# Substitutions in a minibinder against a GYD domain protein

The target was a GYD domain-containing protein from an unclassified Candidatus Bathyarchaeota archaeon, and the sequence used may be a single domain of it.

Target sequence: MLFLALLKVSASRAGDLPSFLKRIKSVTPPSNVKVHQVYFLFGQYDGAVIFDAPDLPSAKDFIVRISIPAVYKIEALPAIPVEEL

Starting minibinder, 89 residues: SKKLTRRDMREILRALLAIAEKNGVRIFQLELLLDFFEGGEEEGDEEEVEDDEDIVEDIRQMVANAPPKVREKLEKVLNKAIREFRRRQ

The two are predicted to dock like this:
């Protein structure tokens, strides 16, 4: 299953967001999770992670593993590529 | 009292990660958090972390979920460092 994780950094948490997002891309995920792409975003969200997991519990476990709630919030959306509709 | 600074956060995180590494343990959330504080403004070391209590609580949860073999040592170092940095005010 494909997921889109959207990250929003707290406004009080100034930092080097590009370096942080690059670190997420370089993480060794759980063996059942594959990170495809990580984006820096402009607008309401600050970053995005596109990843695969076999099911919702596995996706949630990965999100929890990369979550630091006081620093940023993550909204994960199950996604289907339009070519698979 | 006074909030922890960005330098304080980096020092805490480096100390915790050093203990974990010495014991063959990786705590990925601590690594991410360290990168956040290292990747910030270059001259912001003395900038106070506004929500430092919330971040400390996140660190406590990461330590509480650490493998038992390092958990107590990490908790002791975390608590000692926080007391010392807040007391220097």
């Amino acid at each position: 299953m494909l997921f889109l994780a959207l990250l929003k950094v707290s406004a009080s948490r100034a930092g080097d967001l590009p370096s942080f997002l690059k670190r997420i891309k370089s993480v060794t995920p759980p063996s059942n999770v594959k990170v495809h792409q990580v984006y820096f975003l402009f607008g309401q969200y600050d970053g995005a992670v596109i990843f695969d997991a076999p099911d919702l519990p596995s996706a949630k476990d990965f999100i929890v593993r990369i979550s630091i709630p006081a620093v940023y919030k993550i909204e994960a959306l199950p996604a289907i590529p339009v070519e698979e509709l | 009292s006074k909030k922890l600074t960005r330098r304080d956060m980096r020092e805490i995180l480096r100390a915790l990660l050093a203990i974990a590494e010495k014991n063959g343990v990786r705590i990925f959330q601590l690594e991410l958090l360290l990168d956040f504080f290292e990747g910030g403004e270059e001259e912001g070391d003395e900038e106070e972390v506004e929500d430092d209590e919330d971040i400390v609580e996140d660190i406590r949860q990461m330590v509480a979920n650490a493998p038992p073999k390092v958990r107590e040592k990490l908790e002791k170092v975390l608590n000692k460092a926080i007391r010392e940095f807040r007391r220097r005010q």

The target site combined a hydrophobic patch (Phe20, Ile24, Val27, Ile66, Ile68 and Val71) with the charged residues Arg13, Asp16 and Arg23, and with accessible backbone between Val64 and Ala70. The starting binder met it mainly with helix 2, supported by helix 3 and the loop between them. All structures and binding changes described here were predicted by computation, not observed in an experiment.

## The rim of the site

Step 1 made the binder substitutions Gln29His and Asp54Asn, and the variant was predicted to bind less avidly than the starting design. On helix 2, Gln29 had hydrogen-bonded to the backbone of target Val64 and Ser67 and rested against Arg65, while Asp54 on helix 3 had only grazed target Ala70. The variant could not be placed reliably, though a rigid histidine ring might struggle to reproduce the amide's bonds. The starting design remained the running best.

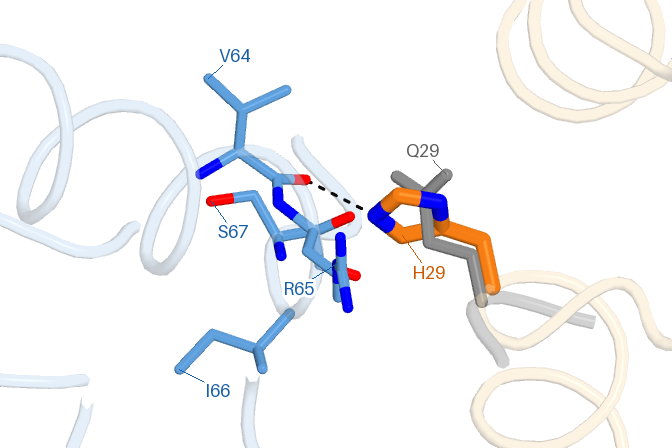
Binder Gln29His, with the old side chain in gray, the new one in orange, and target Val64, Arg65, Ile66 and Ser67 in blue. These views use one predicted model apiece and draw its polar contacts as dashes; the text follows the consensus of the predictions, so the two can differ.

Step 2 introduced Gly39Ala and Ala64Gly, and the computed verdict was essentially no change. In the loop after helix 2, the new methyl group of Ala39 turned a marginal contact with target Asp16 into packing, and binder Phe28 picked up target Arg23. Binder position 64, on helix 3, had no lasting contact in either form. The added contacts brought no evident benefit, and neither substitution was kept.

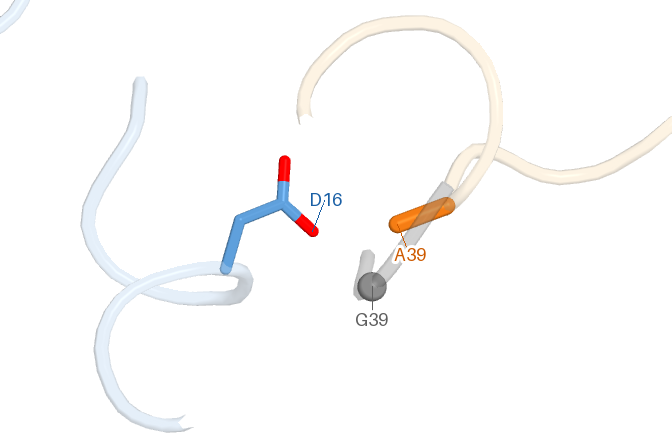
Binder Gly39Ala beside target Asp16.

## Helix 2 and the hydrophobic patch

Step 3 paired Leu32Ile with Phe36Gly, and binding was expected to be far stronger than the running best's. Ile32 retained the leucine's contacts with target Phe20, Arg23, Ile24 and Ile66 and also reached Ile68. Phe36 had lain against target Arg13, Phe20 and Val71, whereas Gly36 only skimmed Asp16 and Phe20. Binder Gln29 gained target Ile66 and Ile68 but lost its bond to Ser67, while binder Phe28 and Ile55 lost their packing against target Ile66 and Val71, respectively.

Removing the bulky ring may have let helix 2 settle more comfortably, or the β-branched isoleucine may have fitted the patch better. Their effects could not be separated, and both were carried forward.

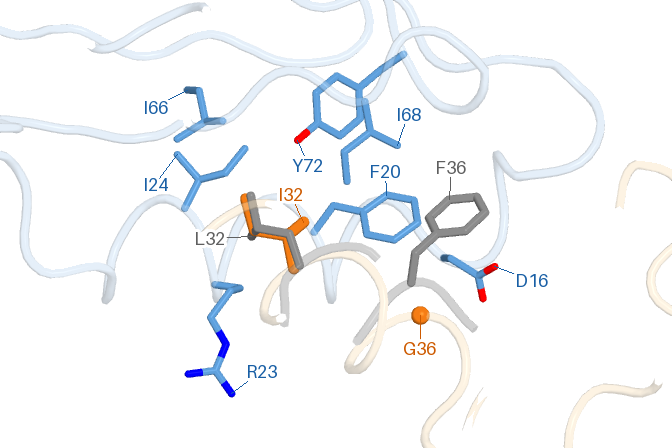
Binder Leu32Ile and Phe36Gly with target Asp16, Phe20, Arg23, Ile24, Ile66, Ile68 and Tyr72.

In step 4, with Leu33Ile and Ile55Arg, predicted engagement of the target waned sharply. Leu33 had leaned on target Ile68, and Ile55, on helix 3, had lightly touched target Arg13 and Ala70. No dependable pose emerged. An arginine near target Arg13 could have been repelled, and altered branching at binder position 33 could have spoiled the packing. Both were dropped.

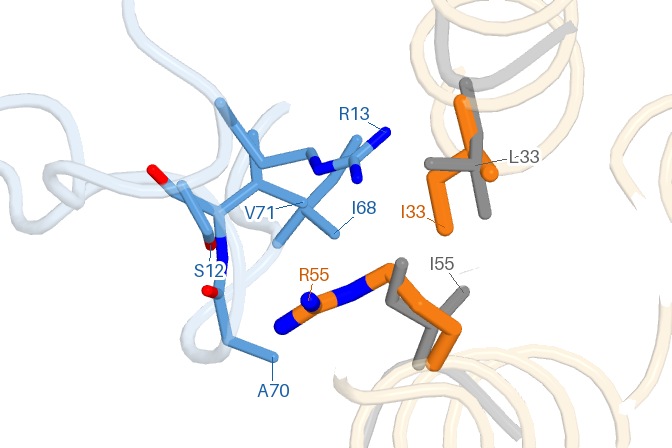
Binder Ile55Arg and Leu33Ile, laid onto the earlier design's pose, with target Ser12, Arg13, Ile68, Ala70 and Val71.

## Along the target backbone from Val64 to Ala70

With Gln29Ser and Gly36Arg in step 5, modelled affinity fell steeply, and the pair was discarded. Gln29 had bonded to the backbone of target Val64 while lying along Arg65, Ile66 and Ile68. The variant's placement was uncertain, but serine was plausibly too short to do the same. Arg36 also returned bulk, now positively charged, to a position that had once contacted target Arg13.

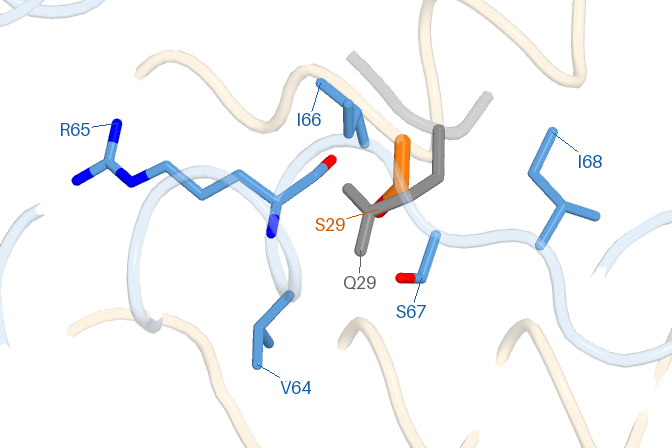
Binder Gln29Ser with target Val64 through Ile68.

The step 6 variant, Gly36Gln with Asp58Trp, showed greatly reduced predicted binding. Asp58, on helix 3, had sat against target Ile68 and Ala70 and hydrogen-bonded to the Ala70 backbone. A large indole cannot accept a hydrogen bond as a carboxylate does, and Gln36 may have crowded target Phe20. Without a trustworthy pose, both explanations remained inferences. The running best was unchanged.

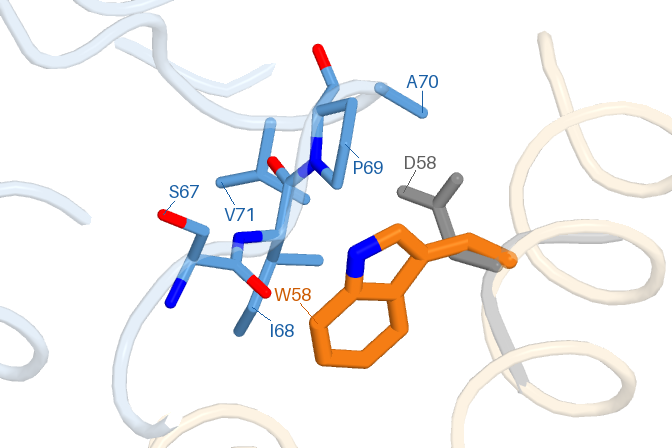
Binder Asp58Trp, laid onto the earlier design's pose, with target Ser67 through Val71.

Step 7 tried Gln29Met and Leu33Tyr, and the binder was predicted to bind far less avidly. No convincing bound arrangement was found. Methionine has roughly glutamine's reach but cannot donate a hydrogen bond to the backbone of target Val64, and tyrosine may have been too large where Leu33 had met target Ile68. Neither was retained.

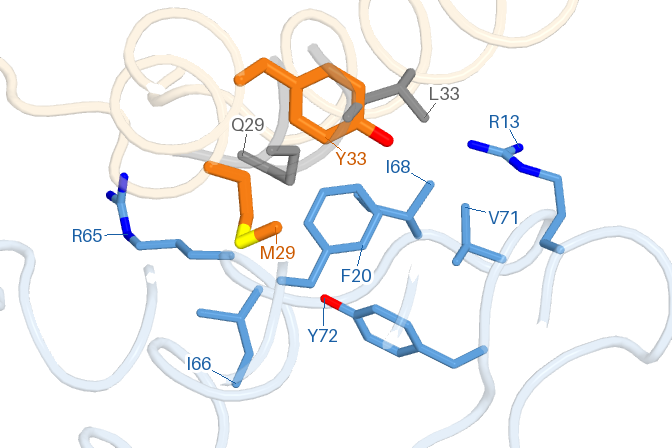
Binder Gln29Met and Leu33Tyr with target Arg13, Phe20, Arg65, Ile66, Ile68, Val71 and Tyr72.

When step 8 introduced Gln29Val and Asp35Glu, the computed verdict was impairment. Val29 still touched target Ile66 and Ile68 but lost the Val64 hydrogen bond and the Arg65 contact. Further along helix 2, Asp35 had packed against target Arg23 and formed a salt bridge with it; the longer Glu35 lay against Ser19 and Arg23 without that bridge. Packing alone apparently did not replace what was lost, and the pair was set aside.

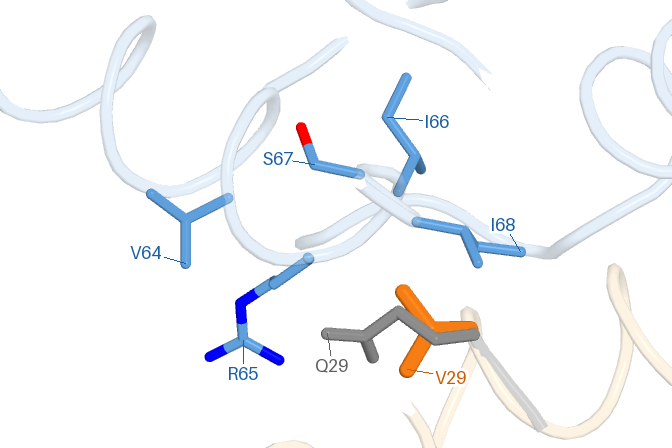
Binder Gln29Val with target Val64 through Ile68.

## Helix 2 and its flanking contacts

For Phe28Asp with Ala64Gly, in step 9, binding was expected to be stronger than the running best's. Phe28 had contacted target Val27 and Thr28, and the smaller Asp28 kept only Val27. Nearby, binder Arg26 gained a hydrogen bond to target Thr28, and binder Gln29 recovered its bond to the backbone of target Ser67.

Aspartate often suits the start of a helix, and losing the ring may have made room for these bonds. Binder position 64 again made no steady contact, and Ala64Gly had been part of the neutral step 2. That pointed toward Phe28Asp without isolating it. Both substitutions joined the running best.

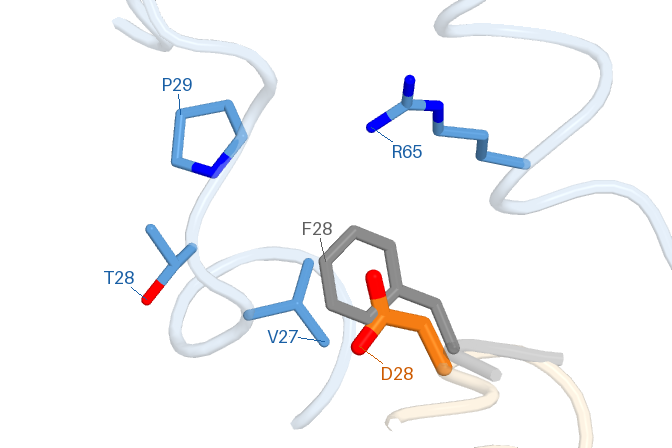
Binder Phe28Asp with target Val27, Thr28, Pro29 and Arg65.

In step 10, with Ile32Ala and Asp35Glu, modelled engagement waned greatly and the pose became uncertain. In the running best, Ile32 nestled among target Phe20, Arg23, Ile24, Ile66, Ile68 and Tyr72, so alanine probably left a hydrophobic space unfilled. Asp35Glu, which had lacked the salt bridge to target Arg23 in step 8, may have contributed. Neither was kept.

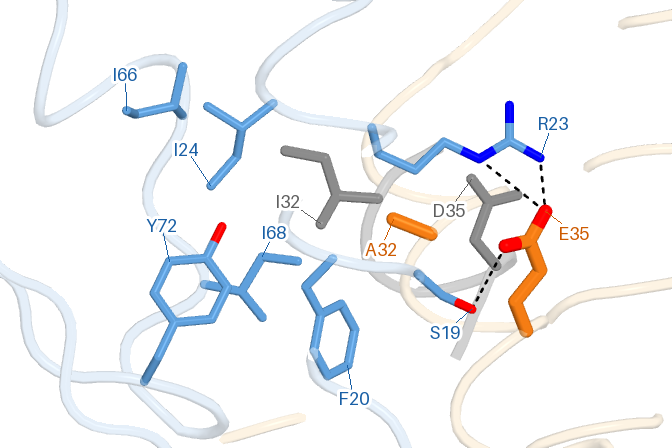
Binder Ile32Ala and Asp35Glu with target Ser19, Phe20, Arg23, Ile24, Ile66, Ile68 and Tyr72.

With Gln29Lys and Ile55Leu in step 11, predicted affinity fell a long way. Lys29 kept the backbone bonds to target Val64 and Ser67, though its packing shifted from Ile66 to Ser67, and Leu55 met target Ala70 more fully than Ile55 had. Elsewhere, binder Ile32 exchanged target Ile24 for Val27, binder Leu33 lost target Ile68, and binder Arg26 gave up its bond to target Thr28 and approached the like-charged Arg23. Helix 2 appeared to have shifted, suggesting that the backbone bonds were not sufficient when the surrounding fit suffered. The variant was dropped.

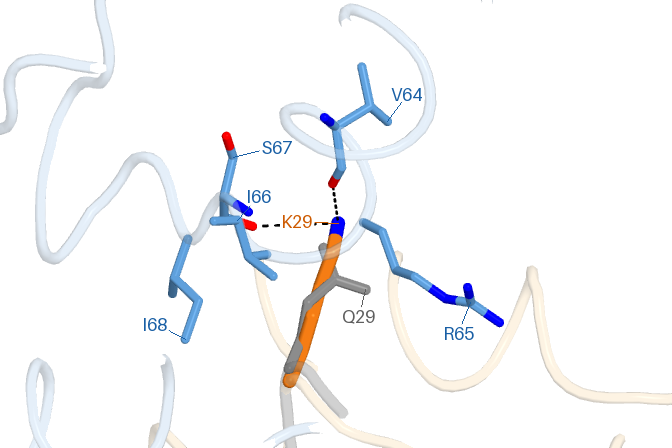
Binder Gln29Lys with target Val64 through Ile68.

The step 12 variant, Gln29Asp with Gly36Ile, showed much reduced binding in the prediction and had no well-defined pose. Aspartate is shorter than glutamine and lacks its hydrogen-bond donor, so it probably could not keep both bonds to target Val64 and Ser67. Ile36 added bulk near target Asp16 and Phe20. The running best stood.

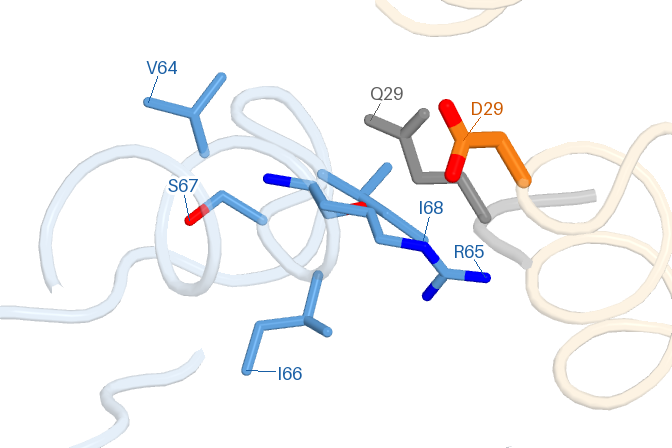
Binder Gln29Asp with target Val64 through Ile68.

Step 13 combined Arg6Ala and Gln29Arg, and the binder was predicted to bind less avidly. On helix 1, Ala6 removed a positive charge close to target Arg13 and made no lasting contact itself. Arg29 lay along target Arg65, Ile66 and Ser67 but formed neither backbone hydrogen bond. Any relief of repulsion seemed to be outweighed by that loss, and neither substitution went forward.

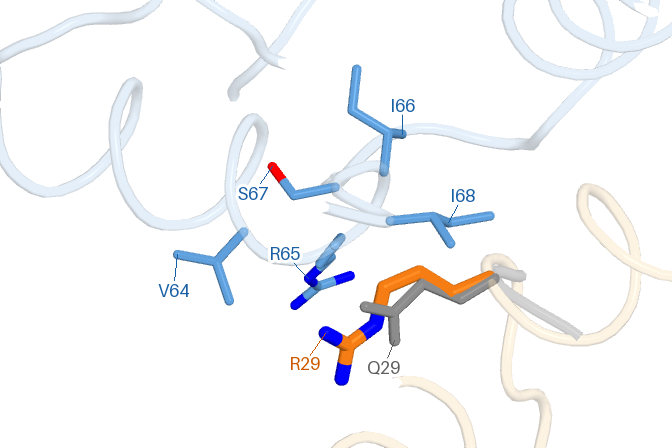
Binder Gln29Arg with target Val64 through Ile68.

Step 14 introduced Arg26Tyr and Leu33Tyr, and the computed verdict was severe impairment. Arg26, in the loop before helix 2, had bonded to target Thr28, and Leu33 had rested on target Ile68. The new contacts could not be determined. As in step 7, tyrosine may have fitted poorly at binder position 33, but again it was not tested alone. Both were discarded.

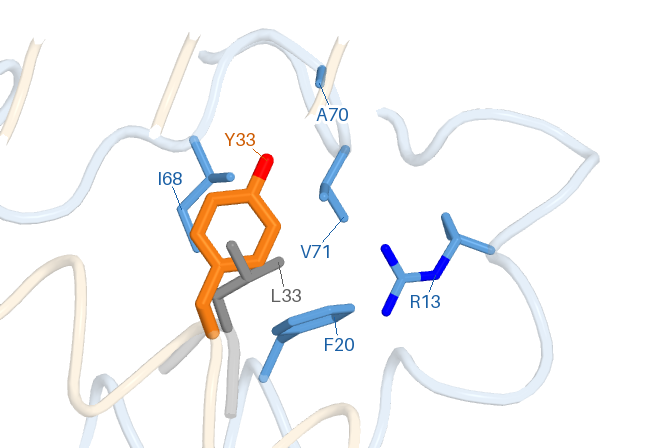
Binder Leu33Tyr with target Arg13, Phe20, Ile68, Ala70 and Val71.

In step 15, with Ile32Trp and Ile55Lys, predicted engagement waned drastically, and no credible complex was obtained. Tryptophan was probably too large for the space Ile32 occupied between target Phe20, Ile24 and Ile66. Lys55, like the arginine of step 4, would have put positive charge near target Arg13. The running best was retained.

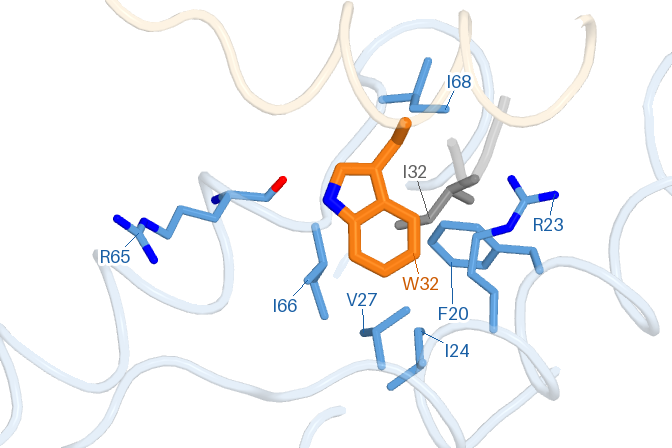
Binder Ile32Trp with target Phe20, Arg23, Ile24, Val27, Arg65, Ile66 and Ile68.

With Lys2Arg and Asp35Ala in step 16, modelled affinity rose. Binder position 2, near the N terminus, had no stable target contact before or after. Ala35 gave up the salt bridge to target Arg23 but still packed against that residue and added Ser19, while binder Gln29 lost its contact with target Ile68. These contacts did not readily explain the gain. Alanine's preference for helices and its lower cost of burial may have helped, although neither substitution was isolated. Both were kept.

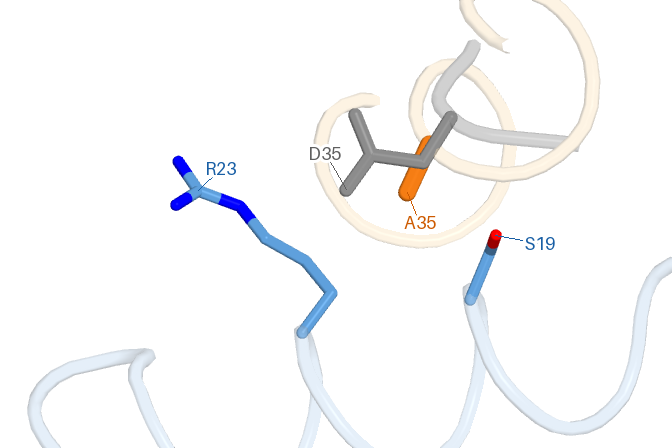
Binder Asp35Ala with target Ser19 and Arg23.

## The whole interface

The step 16 design was the overall best and was predicted to bind far better than the start. It carried Lys2Arg, Phe28Asp, Leu32Ile, Asp35Ala, Phe36Gly and Ala64Gly, and its interface was modelled with confidence.

Final sequence: SRKLTRRDMREILRALLAIAEKNGVRIDQLEILLAGFEGGEEEGDEEEVEDDEDIVEDIRQMVGNAPPKVREKLEKVLNKAIREFRRRQ

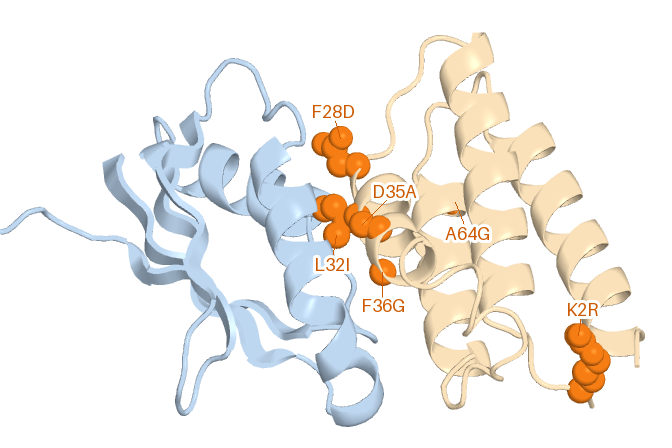
The whole final complex, with the target in pale blue, the binder in pale orange and the side chains that differ from the start as orange spheres.

The predictions favored an interface centered on helix 2. Binder position 32 called for a medium-sized aliphatic side chain, with isoleucine fitting among target Phe20, Ile24, Ile66 and Ile68. Position 29 called for glutamine, whose neutral amide reached the backbone of target Val64 and Ser67; every variant that replaced it fared worse. Smaller side chains were favored around these anchors: aspartate at 28, alanine at 35 and glycine at 36.

In support, the best design kept binder Leu33 and Met62 against target Ile68, and binder Asp58 bonded to the backbone of target Ala70. At the rim, binder Glu31, Asp51 and Arg6 formed salt bridges with target Arg23, Arg13 and Asp16, respectively, and binder Arg26 bonded to target Thr28.

Because substitutions always came in pairs, the preferences at single positions were inferences. Within that limit, the predictions favored avoiding very small or very large residues at binder position 32, bulk at 36, aromatic rings at 33 and 58, and positive charge at 55, beside target Arg13.